The binder covers a basic surface of a bacterial cytotoxin, where arginine-rich strands and loops lie beside a helix near the N-terminus. It is an antibody Fv, with heavy (HC) and light (LC) chains each numbered sequentially rather than by an antibody scheme. All structures and binding changes here come from computation, and none is measured experimentally.

Target sequence: MHSLHPDLKQLIKSAIRAIAADPECGGPLQRALDGLRKYRVRRFRIVYAVHQKTRVIRLMAVGHRRSVYEELTEQIRRKPRG

Starting design: VH: EVQLVQSGAEVKKPGESLRISCKGSGYFSNDDYDEWVRQMPGKGLEWMGDIQLSSSLTNYSPSFQGHVTISADKSISTAYLQWSSLKASDTAMYYCARDDDNGDGAMDYWGQGTLVTVSS VL: DIVMTQTPLSLPVTPGEPASISCKSSQSLLDEDYGDNELTWYLQKPGQSPQLLIYWASKRASGVPDRFSGSGSGTDFTLKISRVEAEDVGVYYCQNDFFLPLTFGQGTKLEIK

Predicted complex (target, then binder):
């Protein structure tokens, strides 16, 4: 839908590597997104989950801080059963 | 409350090395960016580069690439700006800045500035 | 690099009068994917560090009086002060906050006359 600017794509790629090396480097989210974390890339956010036992990182969303949390919250609430 | 406290003024000679610091006081997130801005005497603001404390990833303005090194120690919420060999043209005020967590990349918090004087 | 051009560079104003500062960017600062303009305004009062005034072209930072307003889109932006007060003296900078390297305008020195 929205494409990332080329410079931003490189920054996102580097941020994903940083998250993989240290899953706790981002900040925790609350309320509807409790249990998820965010990592800042300028005005954008990477929202991710850390599986506690395996430490596997699951990317949940990448988007502008202005809208990414609301959009992800709506996606989670609209999820089909299970 | 977030405050940025910079190291004190420096008087140096050409060819000397220097590292100045910018420490976040109070709570801040490790994924914050620290921005460095130069202001030459009587001149405007120039963005030098930045670093994200959590990742140590840096971006440099082409005008400063290779002339300064930006680094950080996230365990003490501190960013650094460093020269290996100062020039007289490095005489300036140096500011650090960071955005609010609720900001959009804007520099909400500014340090008090570090005056660097390089003269023979 | 995005060049930011401010006019005027010097702006003498009588207290109580309005003031207007223009900022033009060499490329669009409108993020069409997200609908915001990544243009920021700062004020540097005499002897002080810069302080944030306006972000996203038009949003006032916390604590900024509502006599300050920002407008514009794309490449043309304006900062307005509806009634200048003595405390408003200083140098006003616009900034490209969209593309690296981040770049500032030359500054507009507002003085009371």
């Amino acid at each position: 839908m929205h494409s990332l600017h080329p410079d931003l794509k490189q920054l996102i790629k580097s941020a994903i590597r940083a998250i993989a090396a240290d899953p706790e480097c981002g900040g925790p989210l609350q309320r509807a997104l409790d249990g998820l974390r965010k990592y800042r890339v300028r005005r954008f956010r990477i929202v991710y989950a850390v599986h506690q036992k395996t430490r596997v990182i699951r990317l949940m969303a990448v988007g502008h801080r202005r809208s990414v949390y609301e959009e992800l919250t709506e996606q989670i609430r609209r999820k089909p059963r299970g | 409350e977030v405050q940025l406290v910079q190291s004190g003024a420096e008087v140096k000679k050409p060819g000397e090395s220097l590292r100045i610091s910018c420490k976040g006081s109070g709570y801040f997130s490790n994924d914050d960016y620290d921005e460095w801005v130069r202001q030459m005497p009587g001149k405007g603001l120039e963005w030098m580069g930045d670093i994200q404390l959590s990742s140590s990833l840096t971006n440099y303005s082409p005008s400063f690439q290779g002339h300064v090194t930006i680094s950080a120690d996230k365990s003490i919420s501190t960013a650094y700006l460093q020269w290996s060999s100062l020039k007289a043209s490095d005489t300036a005020m140096y500011y650090c800045a960071r955005d609010d967590d609720n900001g959009d990349g804007a520099m909400d918090y500014w340090g008090q500035g570090t005056l660097v004087t390089v003269s023979s | 690099d995005i060049v930011m051009t401010q006019t005027p560079l010097s702006l003498p104003v009588t207290p109580g009068e309005p003031a207007s500062i223009s900022c033009k960017s060499s490329q669009s600062l409108l993020d069409e994917d997200y609908g915001d303009n990544e243009l920021t305004w700062y004020l540097q009062k005499p002897g002080q560090s810069p302080q944030l005034l306006i972000y996203w072209a038009s949003k006032r930072a916390s604590g900024v009086p509502d006599r300050f307003s920002g407008s514009g889109s794309g490449t043309d932006f304006t900062l307005k002060i509806s009634r200048v007060e003595a405390e408003d003296v200083g140098v006003y900078y616009c900034q490209n906050d969209f593309f690296l390297p981040l770049t500032f305008g030359q500054g507009t020195k507002l003085e009371i006359k």

The starting design, which has no reliably predicted position on the target, is the first baseline. Each design is made from, and compared with, the current baseline.

## Design 1: LC E38F

LC E38F is predicted to leave binding about the same and is not kept. The new ring lies against target Arg43 and His64, but these contacts bring no clear advantage over the starting glutamate.

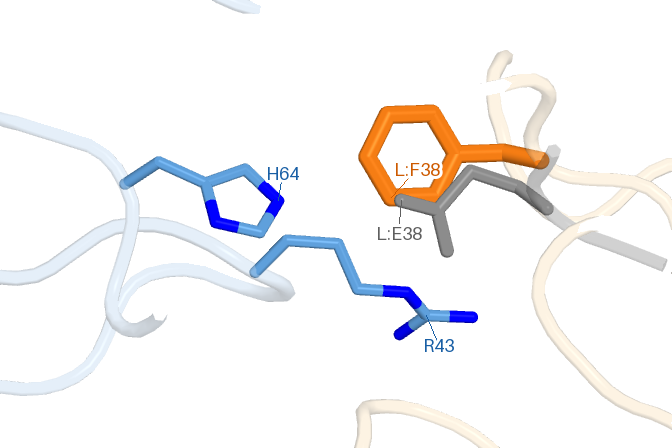
LC E38F beside target Arg43 and His64, with the old side chain gray, the new one orange and target residues blue. Dashes in these pictures mark polar contacts in a single prediction; a bond that most other predictions lack is treated as absent in the text.

## Design 2: HC D31Y

HC D31Y, in CDR-H1, is predicted to weaken binding and is dropped. Losing a negative charge may be costly against a basic surface, but neither version is placed reliably enough to tell.

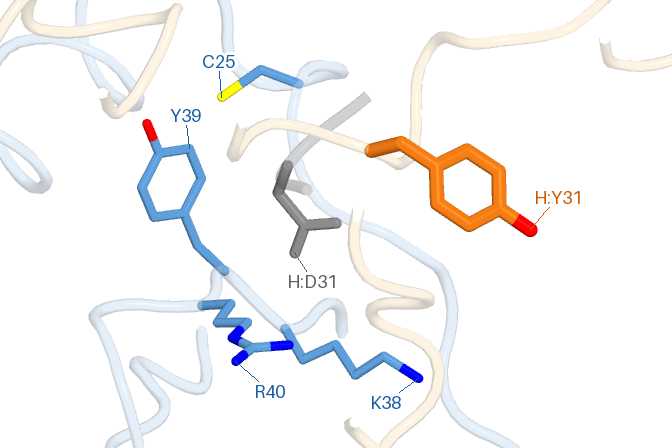
HC D31Y with target Cys25, Lys38, Tyr39 and Arg40.

## Design 3: LC E38Y

LC E38Y is predicted to strengthen binding greatly and becomes the baseline. The Fv now takes a defined position, with this CDR-L1 tyrosine resting against target Arg43. Aromatic rings suit the flat guanidinium group of arginine, but phenylalanine gives no comparable gain, which suggests that the hydroxyl also matters.

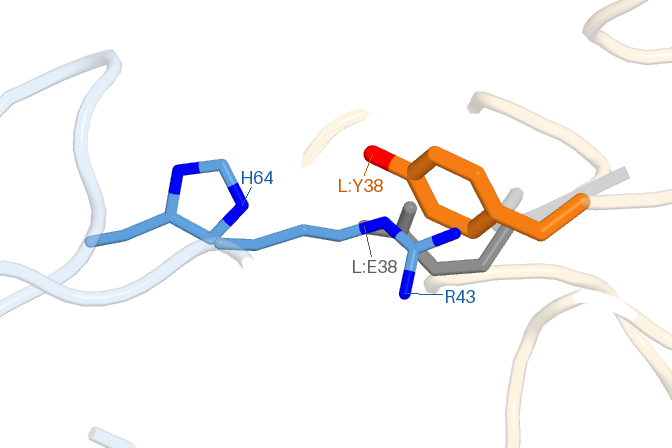
LC E38Y with target Arg43 and His64.

## Design 4: HC S55Y

With HC S55Y, predicted binding weakens sharply, so the baseline stands. The CDR-H2 serine sits against target Tyr39 and hydrogen-bonds to it, whereas the mutant cannot be placed reliably. A large ring probably does not fit this close contact.

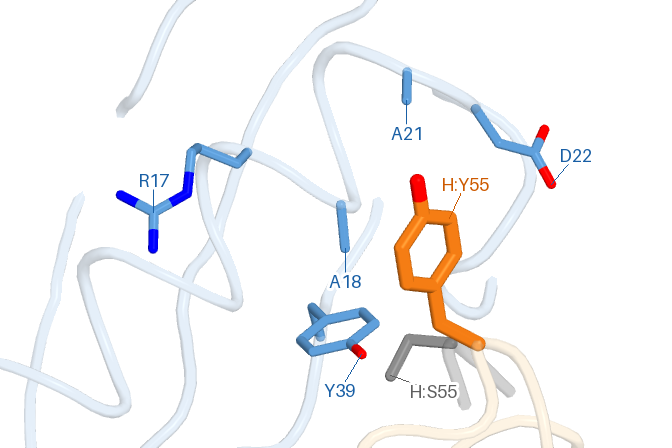
HC S55Y with target Arg17, Ala18, Ala21, Asp22 and Tyr39.

## Design 5: HC S54N

HC S54N is predicted to strengthen binding and is carried forward. This CDR-H2 serine only grazes target Cys25 and Tyr39, while asparagine reaches far enough to hydrogen-bond to the Cys25 backbone. That bond appears to outweigh the loss of contacts between HC Asp101 and target Arg65, and between LC Asp33 and target His2.

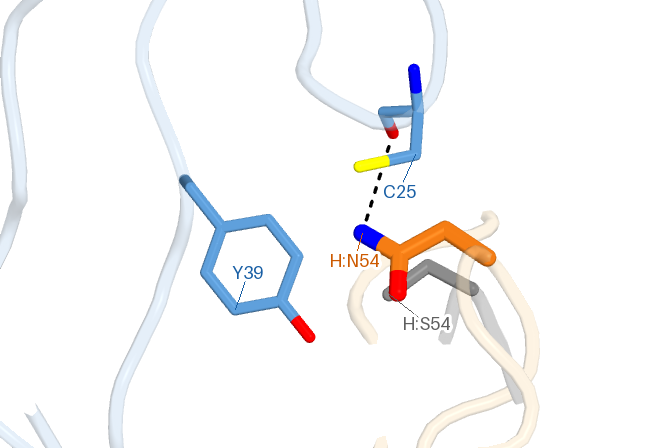
HC S54N with target Cys25 and Tyr39.

## Design 6: LC F99L

LC F99L makes little difference to predicted binding and is not adopted. Either side chain at this CDR-L3 position rests on target His5, suggesting that an aliphatic group can stand in for the ring.

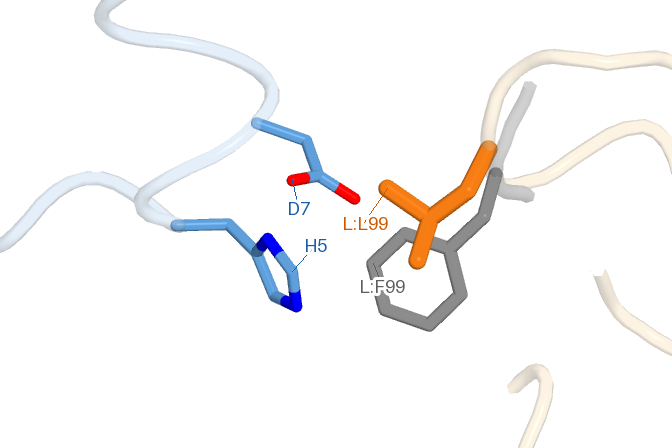
LC F99L with target His5 and Asp7.

## Design 7: LC Y38A

LC Y38A is predicted to weaken binding, and the tyrosine stays. In the current baseline it lies against target Arg43 and hydrogen-bonds to target His64. Alanine hardly reaches the arginine and cannot form the bond, and LC Tyr34 also loses its hydrogen bond to target Ser67. This position appears to reward a large ring with a polar tip.

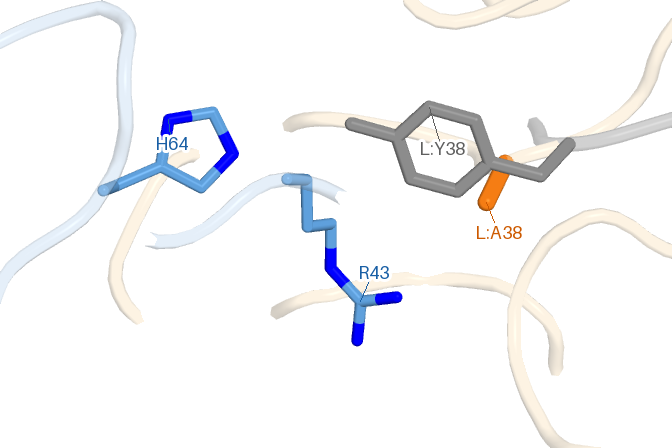
LC Y38A with target Arg43 and His64.

## Design 8: LC D97T

Predicted binding is essentially unchanged by LC D97T, which is set aside. The CDR-L3 aspartate hydrogen-bonds through its backbone to target Arg43, while threonine makes no lasting contact. LC Tyr38 also loses its bond to target His64. Gains elsewhere, including a salt bridge from HC Asp32 to target Arg40, may compensate.

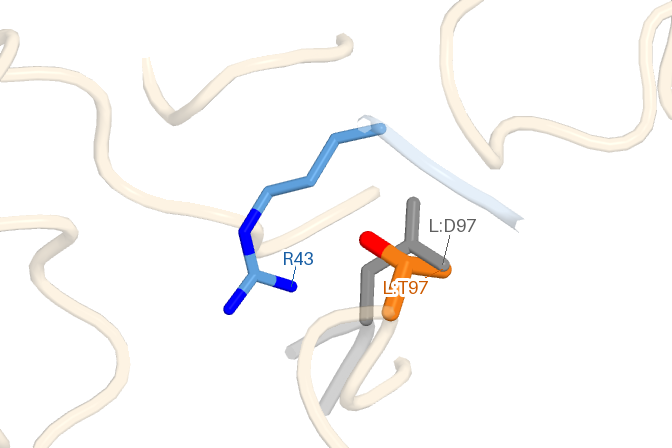
LC D97T with target Arg43.

## Design 9: HC N54M

HC N54M is predicted to weaken binding substantially and is discarded. Methionine merely brushes target Cys25, giving up the hydrogen bond to its backbone, and a new salt bridge between HC Asp32 and target Arg40 does not rescue the design. With serine also inferior, the position seems to need both the reach and the polarity of asparagine.

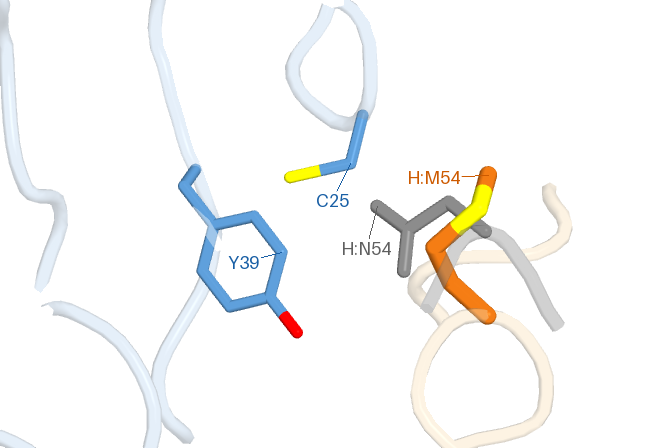
HC N54M with target Cys25 and Tyr39.

## Design 10: HC Y33F + HC L57Y + HC N102L

Together, HC Y33F + HC L57Y + HC N102L are predicted to weaken binding greatly, and none is kept. In the baseline, HC Tyr33 lies against target Arg40 and Arg42 and hydrogen-bonds to the Arg42 backbone. HC Leu57 meets target Ser14, and HC Asn102 has no consistent partner. The mutant has no dependable placement. The missing hydroxyl or added bulk beside the helix could be responsible, but this design cannot separate the effects.

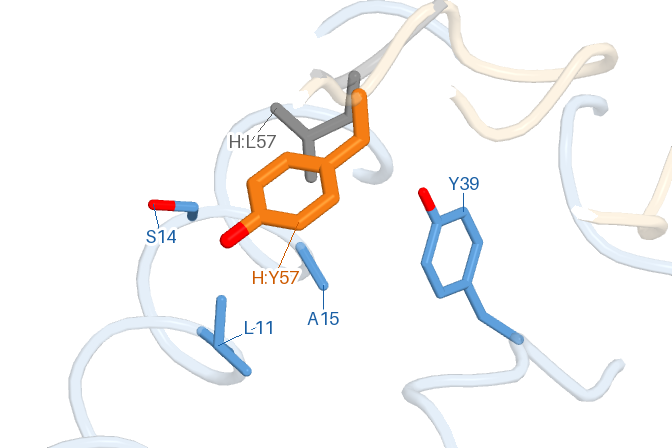
HC L57Y, overlaid on the baseline pose, with target Leu11, Ser14, Ala15 and Tyr39.

## Design 11: HC D100T + HC N102R + HC G103I

The CDR-H3 combination HC D100T + HC N102R + HC G103I is predicted to strengthen binding and becomes the baseline. Direct contacts explain little: HC residue 100 skims target Arg40 before and after, HC residue 102 still lacks a stable partner, and HC Ile103 just reaches target Arg65. Elsewhere, target Arg40 gains a hydrogen bond from the HC Asp31 backbone and contact with HC Asp101. The loop may sit more favorably, though no single mutation can be credited.

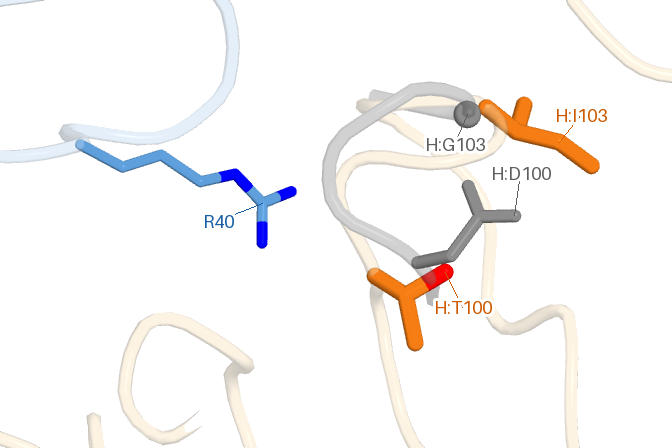
HC D100T + HC G103I with target Arg40.

## Design 12: LC D97T

On the new baseline, LC D97T again leaves predicted binding level and is not retained. The aspartate's faint contact with target Arg43 disappears, as does the bond from LC Tyr38 to target His64. In possible compensation, LC Asp31 hydrogen-bonds to that histidine and HC Asp101 forms a salt bridge with target Arg45.

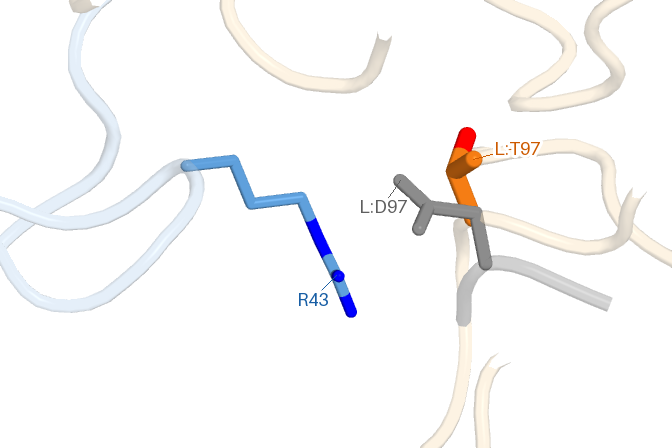
LC D97T with target Arg43.

## Design 13: LC F99L

Repeated on this baseline, LC F99L is predicted neither to strengthen nor to weaken binding appreciably, so phenylalanine remains. Leucine keeps the contact with target His5 and adds one with target Leu8, without evident benefit.

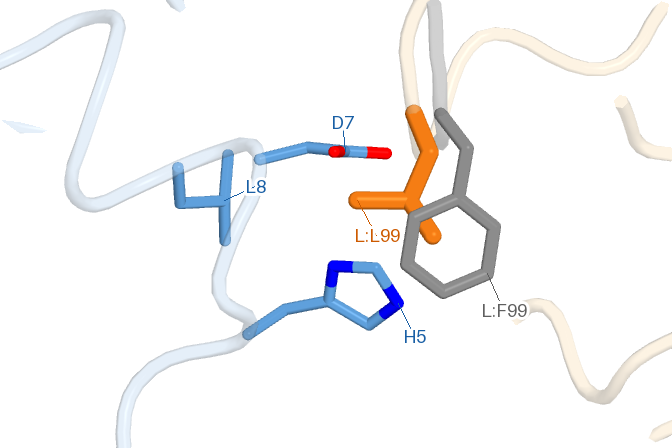
LC F99L with target His5, Asp7 and Leu8.

## Design 14: HC Y33K + HC E35N + LC D36N

HC Y33K + HC E35N + LC D36N is predicted to weaken binding and is rejected. HC Lys33 trades the tyrosine's packing and hydrogen bond for a positive charge near target Arg42. That arginine also loses its salt bridges to HC Glu35 and HC Asp50. At LC residue 36, a salt bridge to target Arg66 becomes a hydrogen bond. Poorer charge complementarity is the likely cause, although each mutation's share is unknown.

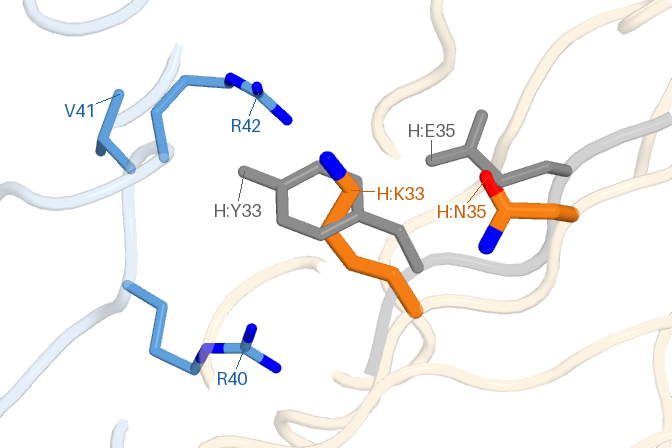
HC Y33K + HC E35N with target Arg40, Val41 and Arg42.

## Design 15: HC G105N + LC D33S + LC F99L

With HC G105N + LC D33S + LC F99L, predicted binding holds steady and the baseline is unchanged. HC Asn105 extends the glycine's marginal contact with target Arg40 to Arg42 and Arg43. LC Ser33 stays against target His2 and adds hydrogen bonds to it and to the target Ser3 backbone, while LC Leu99 again meets target His5 and Leu8. The added contacts yield no net gain.

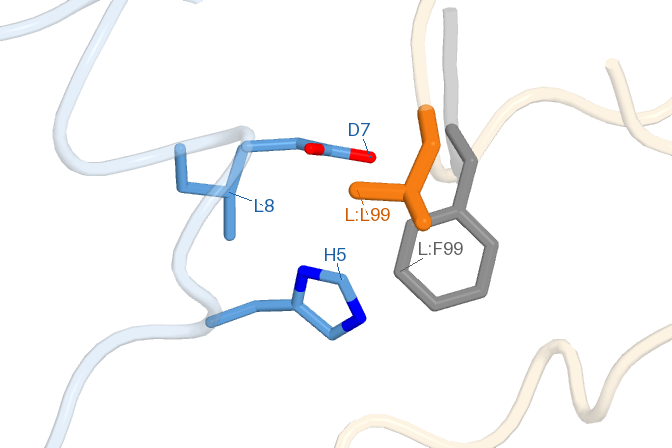
LC F99L with target His5, Asp7 and Leu8.

## Design 16: HC Y33F

HC Y33F alone is predicted to weaken binding severely and is not kept. The CDR-H1 ring still lies on target Arg40, but it loses both its packing against target Arg42 and the hydrogen bond to that residue's backbone. The salt bridges from HC Glu35 and HC Asp50 to the same arginine also vanish. The hydroxyl thus appears to organize this network, and its removal could be enough to account for Design 10.

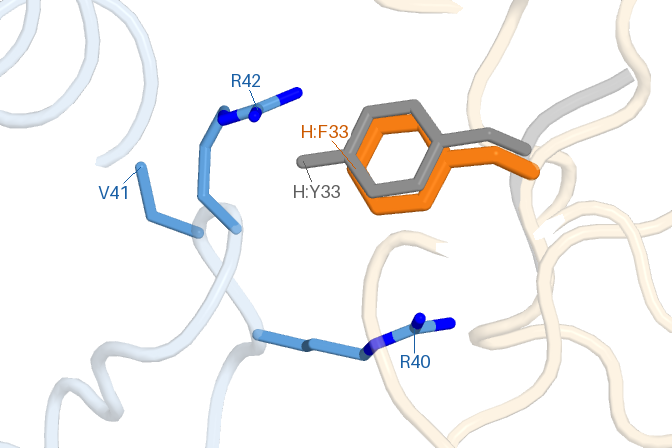
HC Y33F with target Arg40, Val41 and Arg42.

## Final design

The best overall is Design 11, carrying HC S54N + HC D100T + HC N102R + HC G103I + LC E38Y. It is predicted to bind far more strongly than the starting design, with moderate confidence in the modelled interface.

Final sequence: VH: EVQLVQSGAEVKKPGESLRISCKGSGYFSNDDYDEWVRQMPGKGLEWMGDIQLNSSLTNYSPSFQGHVTISADKSISTAYLQWSSLKASDTAMYYCARDTDRIDGAMDYWGQGTLVTVSS VL: DIVMTQTPLSLPVTPGEPASISCKSSQSLLDEDYGDNYLTWYLQKPGQSPQLLIYWASKRASGVPDRFSGSGSGTDFTLKISRVEAEDVGVYYCQNDFFLPLTFGQGTKLEIK

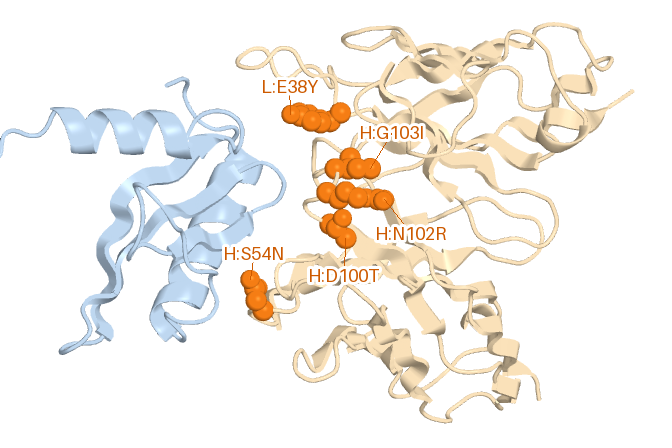
The final complex, with the target pale blue, the binder pale orange and side chains that differ from the start as orange spheres.

## What the target favors

The predictions favor acidic side chains and tyrosines around the target's arginines. HC Glu35, Asp50 and Asp99 pair with target Arg42. HC Asp104 pairs with target Arg40, Arg45 and Arg65, HC Asp31 with target Lys38, and LC Asp36 with target Arg66. Tyrosine is preferred over phenylalanine both at HC 33, against target Arg40 and Arg42, and at LC 38, against target Arg43 and His64. Near target Cys25 and Tyr39, the favored residues are compact hydrogen-bonding ones, HC Asn54 and Ser55.

HC Thr100, Arg102 and Ile103 are supported only as a set, while LC 97 tolerates threonine and LC 99 leucine. The predictions argue against removing the HC Tyr33 hydroxyl, truncating LC Tyr38, placing bulky side chains at HC 54 or 55, and probably against losing acids or adding positive charge beside target Arg42.